The target is a zinc finger DksA/TraR C4-type domain-containing protein from Candidatus Berkelbacteria.

Target sequence: MEQKDLAQLEKDIKTKLGQTEKLLDKVKKFPDYGISEDDNILEIEEYNESLGLQKNLLRGRKELKRALKAIKRNRYGTCESCKTSINPERLKIYPTATLCVKCKSAQAKRKPWLQMPWRR

Starting binder: GPPPMSPEMMRMLARLERLLERDDMDRAFNQMARILKRLQEAAARGELSEADQEVMRFLQRVLEPLQ

A model of the two together, with the target as the first chain:
Amino acid sequence: MEQKDLAQLEKDIKTKLGQTEKLLDKVKKFPDYGISEDDNILEIEEYNESLGLQKNLLRGRKELKRALKAIKRNRYGTCESCKTSINPERLKIYPTATLCVKCKSAQAKRKPWLQMPWRR
Amino acid sequence: GPPPMSPEMMRMLARLERLLERDDMDRAFNQMARILKRLQEAAARGELSEADQEVMRFLQRVLEPLQ
Repeated sequence: MEQKDLAQLEKDIKTKLGQTEKLLDKVKKFPDYGISEDDNILEIEEYNESLGLQKNLLRGRKELKRALKAIKRNRYGTCESCKTSINPERLKIYPTATLCVKCKSAQAKRKPWLQMPWRR
Repeated sequence: GPPPMSPEMMRMLARLERLLERDDMDRAFNQMARILKRLQEAAARGELSEADQEVMRFLQRVLEPLQ
């Protein structure tokens, strides 16, 4: 990977980490829900959405920190499974990717592209 | 009826199909990303057909497990 591309990715990762930490601070201040069976259905749905957002933000923060650590250790962009270089275009889209596309698709054990809607 | 896909979009999808058939996952990923970016740009301009929307939703679903 070119040093220019790596420097840009590191900057983008740091920016995204800062944004993620700001959002986590706001979400962690979410008020308690009072729950009644009938009046709280929308409040329960909003609370569940908040928990989902918090979970996604926590996962994203962990992944961004892991990516920065990999950059510091000169391991960024190497597939953890097969040890080949990860496609730079993949890293531009998913900067926290730790597996190449081939290993990631094998991990997913699904091939949804077999059902392409435009073929019908 | 809904408007058909542009000839350019049809060619891009045909190339994606060939790459997937060869199991060329790096180039297939690049092609999926290129198609999605083009569709997202068209969506921002309000120019996305229903057929294009279906392709966009499909590609988003395919790319999610590859994150």

Everything I report here, structures and outcomes alike, was computed by a model; none of it was measured at the bench.

## Round 1: E17F

The first mutation sat in helix 1 of the binder, where E17 became phenylalanine, trading a negative charge for a large aromatic ring. What E17 had been touching I can't say, because the model gave the starting design no placement on the target that it trusted.

The binder with E17F was predicted to underperform the baseline, so E17 stayed. F17 had no trustworthy placement either, which means the contacts offer no explanation.

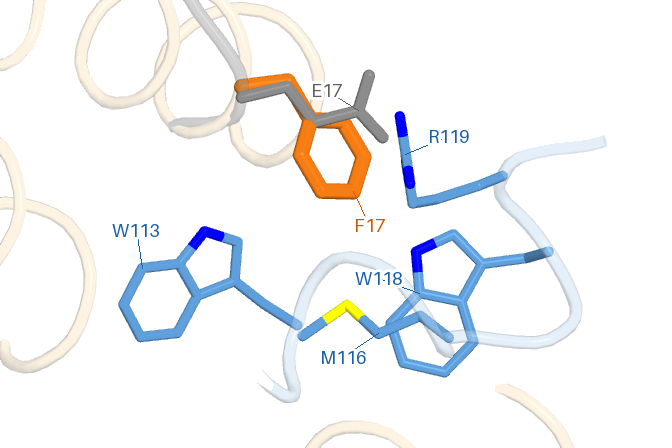
E17F, with the old side chain in gray, the new one in orange and the target's W113, M116, W118 and R119 in blue; the old binder is laid onto the new pose. Here and below, any dashes link polar atoms that lie close in one sampled model; the discussion ignores those that don't recur across predictions.

## Round 2: F58Q

Next came helix 3 of the binder, where F58 became glutamine, an aromatic ring exchanged for a polar amide. The baseline was still the starting design, so F58's partners were equally unknown.

In terms of predicted binding, F58Q was a step backward from the baseline, and F58 was kept. Q58 could not be placed with confidence. Losing a greasy ring may have cost something, but no contacts were available to support that.

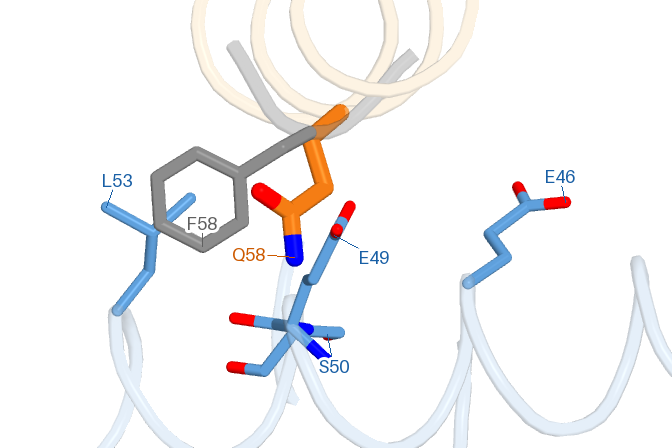
F58Q, with the old binder laid onto the new pose and the target's E46, E49, S50 and L53 drawn.

## Round 3: Q67R

This mutation was at the binder's last residue, in the loop after helix 3. Q67, polar and uncharged, became arginine, which is longer and positively charged. Again, there was no reliable record of what Q67 touched.

Per the model, binding after Q67R moved upward relative to the baseline, and R67 was carried forward. The complex now had a pose to read. R67's backbone hydrogen-bonded to the target's R90, while its side chain lay against the target's Y94. Arginine's length and charge probably suit the face of an aromatic ring, though without an earlier pose we can't say what changed.

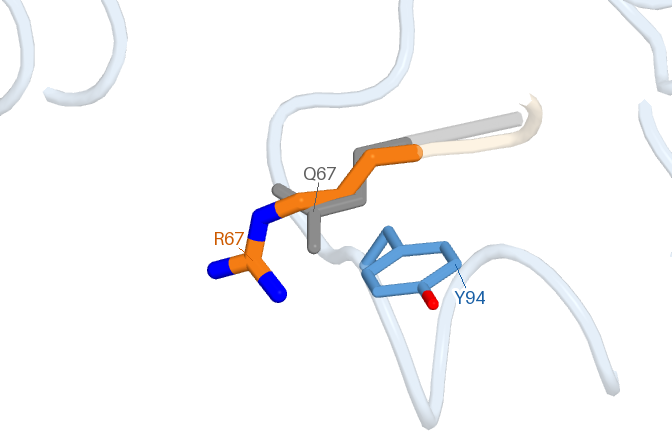
Q67R beside the target's Y94.

## Round 4: F58M

Back to position 58, now with contacts to discuss. In the new baseline, F58 lay against the target's W113, M116, P117 and W118. The mutation replaced its ring with methionine's flexible, still greasy chain.

The complex formed with F58M was, by prediction, likely no different from the baseline, so F58 stayed. M58 kept M116, P117 and W118 but let go of W113, and E17 elsewhere in the binder lost a hydrogen bond to W118. Methionine is hydrophobic too, which probably explains why so much of the contact survived.

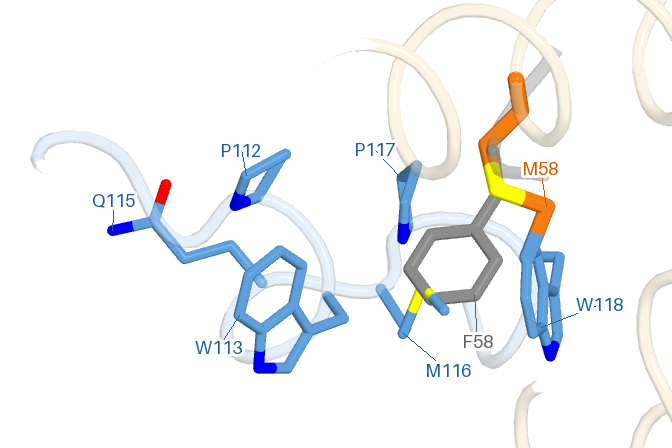
F58M, with the target's P112, W113, Q115, M116, P117 and W118.

## Round 5: V62L

One helical turn further along helix 3, V62 rested on the target's P112 and W113. Here it became leucine, slightly larger and just as greasy.

Should V62L be made, the model expected recognition of the target to continue unaltered. The baseline did not change. L62 touched the same two residues, while the binder's F58 lost its contact with W113. One hydrophobic side chain had stood in for another of similar character, so a flat result is unsurprising.

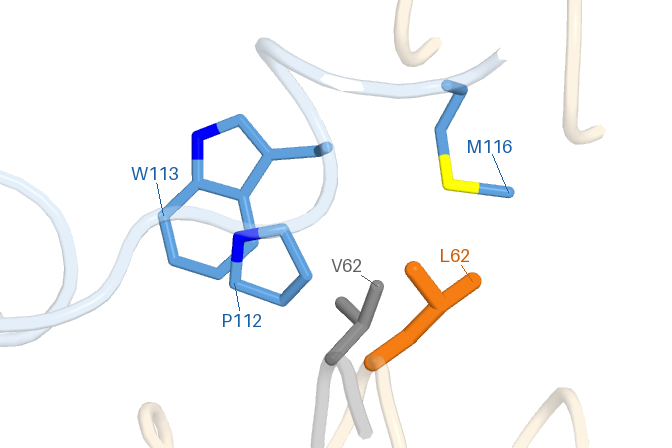
V62L, with the target's P112, W113 and M116.

## Round 6: V62I

The same valine, with the same P112 and W113 beneath it, was next changed to isoleucine. This adds a single carbon and keeps the branch close to the backbone.

V62I seemed to diminish the predicted affinity, and V62 remained. The model no longer had a placement it trusted. Leucine is the same size as isoleucine and had been neutral here, so bulk alone can't be the reason, and the contacts don't supply another.

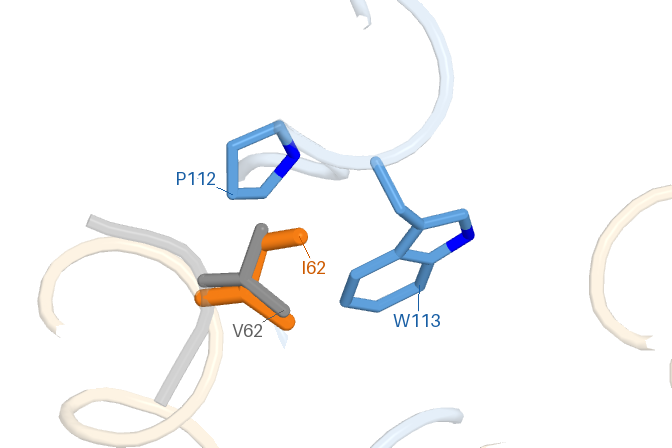
V62I, with the target's P112 and W113.

## Round 7: N30D

In helix 2 of the binder, N30 hydrogen-bonded to the target's N87 and lay against the target's E89. The mutation to aspartate kept the size almost exactly but introduced a negative charge.

The binder with N30D was predicted to underperform the baseline, so asparagine was retained. The confident pose disappeared. A likely reason is charge: aspartate would sit beside E89, and two negative groups repel each other, whereas neutral asparagine avoids that problem.

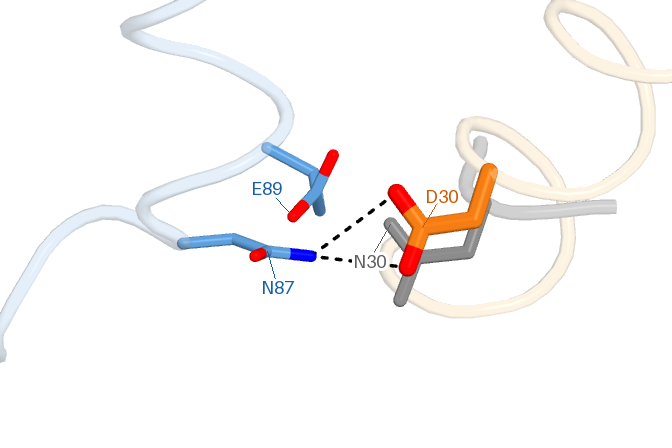
N30D, with the target's N87 and E89.

## Round 8: L20M

L20, in helix 1 of the binder, lay against the target's W113 and M116. Methionine took its place, still hydrophobic but longer and more flexible.

In terms of predicted binding, L20M was a step backward from the baseline, and L20 was kept. M20 had no reliable placement. Perhaps the more compact leucine fills this spot better, but that is a tentative reading, since both side chains are greasy.

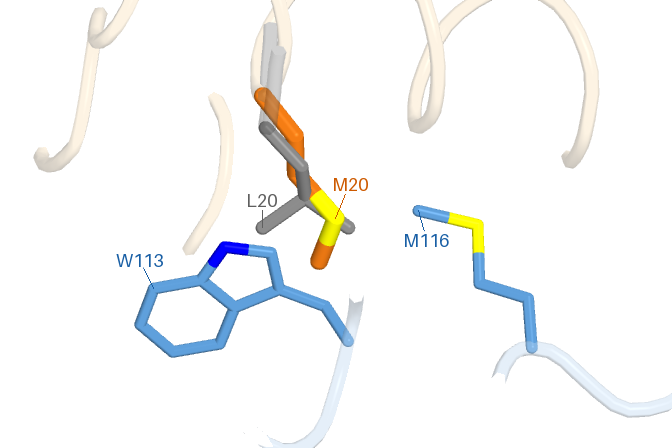
L20M, with the target's W113 and M116.

## Round 9: L63I

L63, in helix 3, had one listed contact: a hydrogen bond from its backbone to the target's Y94. The mutation to isoleucine kept the side chain's size and greasiness and moved its branch next to the backbone.

Per the model, binding after L63I moved downward relative to the baseline, so leucine stayed. The trusted pose was gone. Branching that close to the backbone is generally less comfortable in a helix, which may have disturbed a residue whose backbone was doing the work.

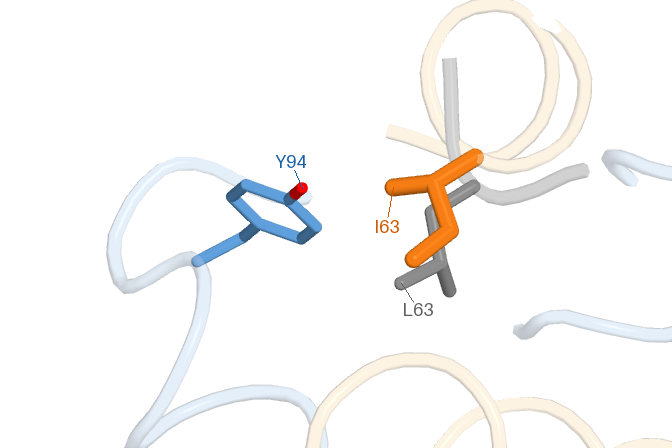
L63I, with the target's Y94.

## Round 10: L66F

Near the end of helix 3, L66 did two jobs. Its backbone hydrogen-bonded to the target's R90, and its side chain nestled against the target's V101, S105 and W113. The mutation put a phenylalanine ring there.

The complex formed with L66F was, by prediction, likely much looser than with the baseline, and L66 was retained. No confident placement survived. The ring is bulkier and more rigid than leucine, so it probably doesn't fit the space leucine occupied.

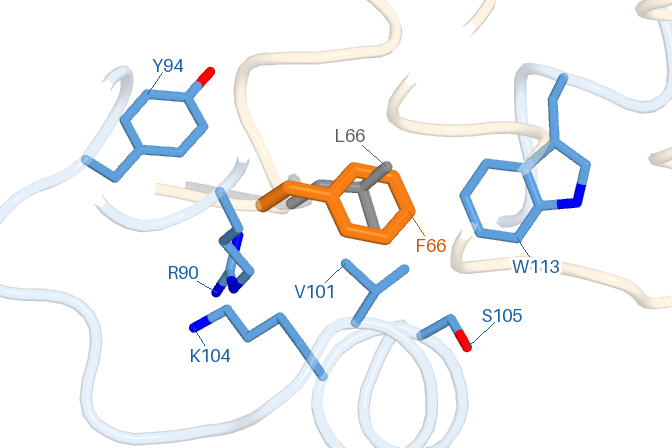
L66F, with the target's R90, Y94, V101, K104, S105 and W113.

## Round 11: R67Y

R67 entered the baseline in round 3, with its backbone bonded to the target's R90 and its side chain against the target's Y94. Now it became tyrosine, which is aromatic and uncharged.

Should R67Y be made, the model expected recognition of the target to deteriorate badly. Arginine stayed. Y67 couldn't be placed with confidence. An aromatic ring facing Y94 might sound attractive, but it lacks arginine's charge and reach, and that may be what was missed.

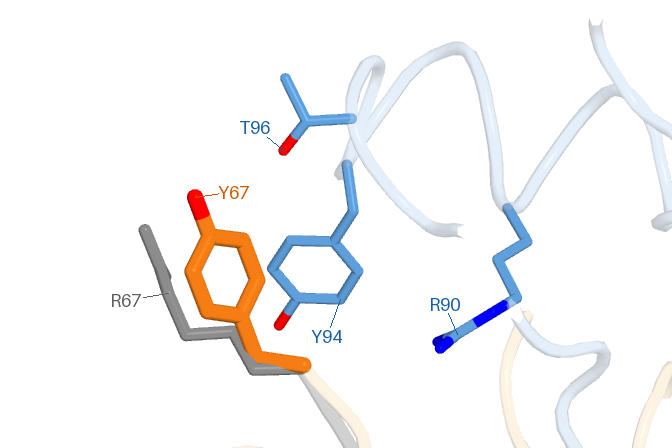
R67Y, with the target's R90, Y94 and T96.

## Round 12: V62S

We return to position 62, where V62 still lay against the target's P112 and W113. This time the replacement was serine: small, and polar rather than greasy.

V62S seemed to enhance the predicted affinity by a large margin, and S62 joined the baseline. Its side chain hydrogen-bonded to the backbone of W113 while still touching that residue. The binder's D26 gained contact with V101, though E17 let go of W118 and L63 lost its backbone bond to Y94. The likely advantage is the hydroxyl group, since valine, leucine and isoleucine have no side-chain group able to make that bond.

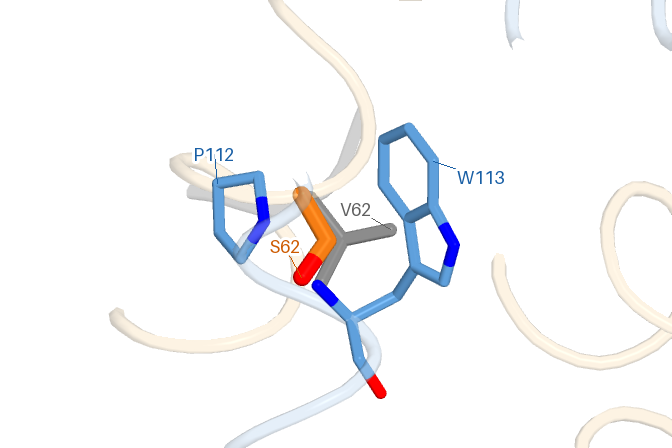
V62S, with the target's P112 and W113.

## Round 13: E54S

E54, in helix 3, lay against the target's P117. Serine replaced it, removing both length and negative charge.

The binder with E54S was predicted to match the baseline, so E54 stayed by default. S54 scarcely reached P117, while the binder's M25 picked up the target's V101. The shorter side chain probably explains the lost contact, which evidently mattered little to the prediction.

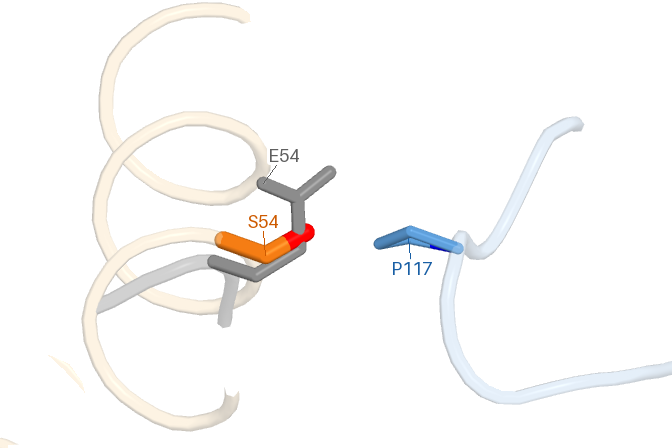
E54S, with the target's P117.

## Round 14: E17A, F58W and R61E

Three mutations arrived together. In helix 1, E17 touched the target's M116 and R119 and formed a salt bridge with R119; it became alanine. In helix 3, F58 lay against W113, Q115, M116, P117 and W118; it became tryptophan. R61, which just grazed P112, became glutamate.

In terms of predicted binding, the trio was an improvement over the baseline, and all three were carried forward. A17 kept M116 but gave up the salt bridge. W58 held W113, M116, P117 and W118, and its side chain added hydrogen bonds to the backbone of P112 and Q115. E61 still only grazed P112. Elsewhere, L16 reached M116 and M32 reached W113. Tryptophan's broad ring, with a polar N–H, looks like a plausible contributor, but nothing here separates it from its companions.

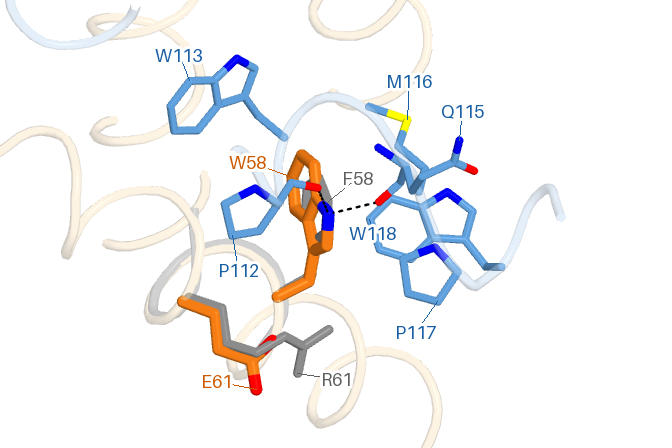
F58W and R61E, with the target's P112, W113, Q115, M116, P117 and W118.

## Round 15: D26E, E54M and R67E

Another trio followed. D26, in helix 2, touched the target's V101 and became glutamate. E54 touched P117 and became methionine. R67, bonded to R90 through its backbone and resting on Y94, became glutamate.

Per the model, binding after these three mutations moved sharply downward relative to the baseline, and none was kept. All three positions lost their confident placement. Reversing the charge at 67 is a reasonable suspect, but the blame can't be assigned to any one mutation.

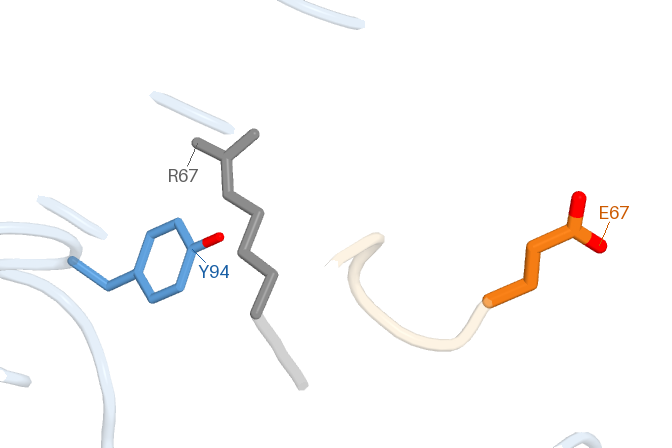
R67E near the target's Y94, with the variant laid onto the earlier design's pose.

## Round 16: A51L

A51, in helix 3, had no lasting contact with the target. Leucine gave it a larger, greasy side chain.

The complex formed with A51L was, by prediction, likely no different from the baseline, so alanine stayed. L51 did reach the target's W118, as its added size would allow. But the binder's L16 moved from M116 to W118, V55 lost W118, and L20 gained M116. Contacts were reshuffled, with no predicted benefit.

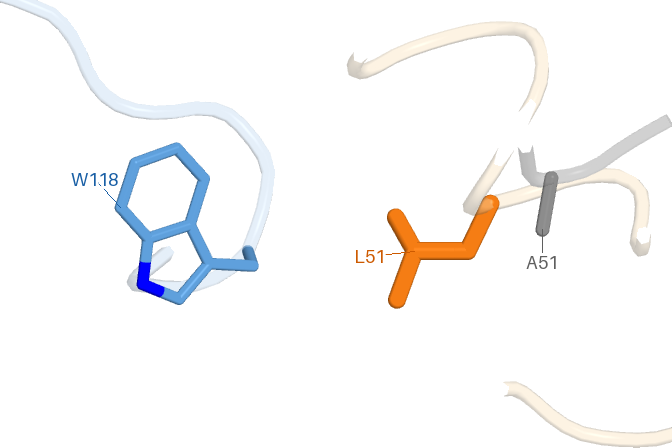
A51L, with the target's W118.

## Round 17: M5I, I35T and R67Q

Three more came together. M5, in the binder's leading loop, only brushed the target's W118, and became isoleucine. I35, in helix 2, had no steady contact and became threonine. R67, with its backbone bond to R90 and its side chain on Y94, went back to glutamine.

Should all three be made, the model expected recognition of the target to continue unaltered, and the baseline stood. I5 settled against W118, T35 touched nothing steadily, and Q67 held Y94 but lost the bond to R90. E64 gained a salt bridge with R110 and L66 gained K104, while M32 lost W113 and E54 lost P117. Gains and losses may have offset each other, but the combination hides the individual effects.

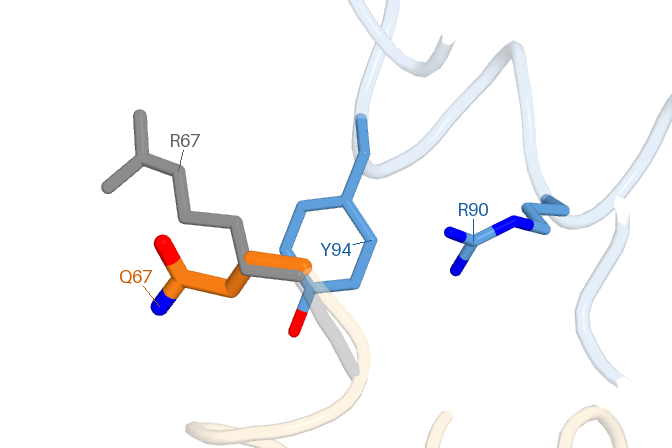
R67Q, with the target's R90 and Y94.

## Round 18: I35T

One member of that trio was then tried alone. I35, without a steady target contact, became threonine, smaller and more polar.

I35T seemed to leave the predicted affinity intact, and I35 remained. T35 found no steady partner either. M32's contact with W113 and E54's with P117 vanished here too, so those losses can arise from this mutation alone. A position facing away from the target would be expected to tolerate such a change.

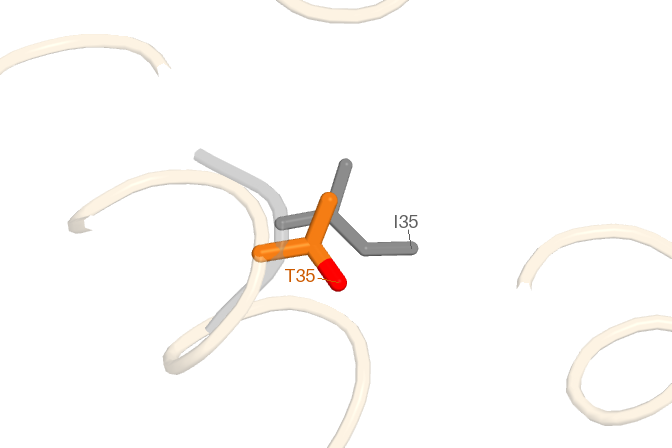
I35T, with no target residue close enough to be drawn.

## Round 19: F29Y

F29, in helix 2, lay against the target's R90, I93, Y94 and V101. Tyrosine preserved the ring and added a hydroxyl group.

The binder with F29Y was predicted to underperform the baseline by a wide margin, so phenylalanine stayed. Y29 kept R90 and V101 but lost I93 and Y94. The added polar group probably sits poorly in such a greasy setting.

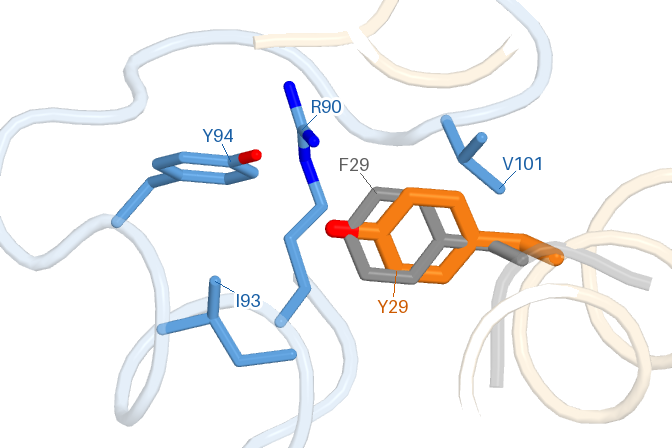
F29Y, with the target's R90, I93, Y94 and V101.

## What this target wants

The best design overall was the baseline from round 14: the starting sequence plus Q67R, V62S, E17A, F58W and R61E. It was predicted to bind far better than the start.

Final binder: GPPPMSPEMMRMLARLARLLERDDMDRAFNQMARILKRLQEAAARGELSEADQEVMRWLQESLEPLR

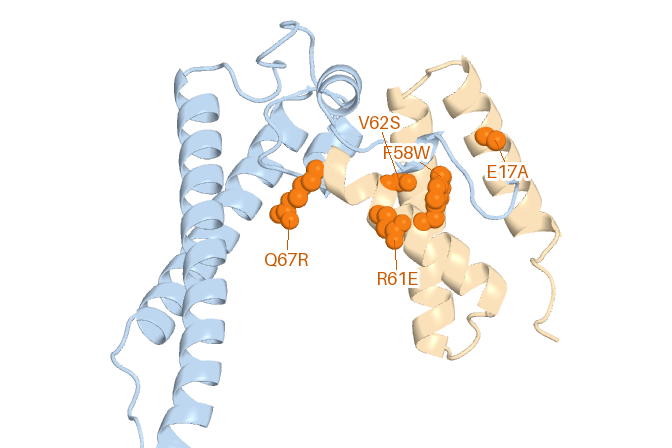
The whole final complex, with the target in pale blue, the binder in pale orange, and the side chains that differ from the start as orange spheres.

The predictions favor a binder that covers the target's W113, M116, P117 and W118 with greasy side chains from helices 1 and 3, and adds hydrogen bonds to the backbone there. Position 62 wants a small polar residue: serine did far better than valine, while leucine was neutral and isoleucine worse. Position 58 wants a large hydrophobic one. Tryptophan is the leading choice, though it was tested only in company; methionine held level, and glutamine fell back. Position 20 favors leucine. At 17, alanine is acceptable within the winning trio, whereas phenylalanine did poorly in the starting design.

Around the target's R90, I93, Y94 and V101, keep phenylalanine at 29, without the extra hydroxyl, and leucine at 66, without a bulkier ring. Leucine also suits 63. Next to E89, position 30 should stay neutral, as asparagine is. Arginine is the safest choice at 67: tyrosine did badly, glutamate belonged to a failing trio, and glutamine broke even only alongside other mutations. Positions 35, 51 and 54 each tolerated a single change, so they look like poor places to seek large gains.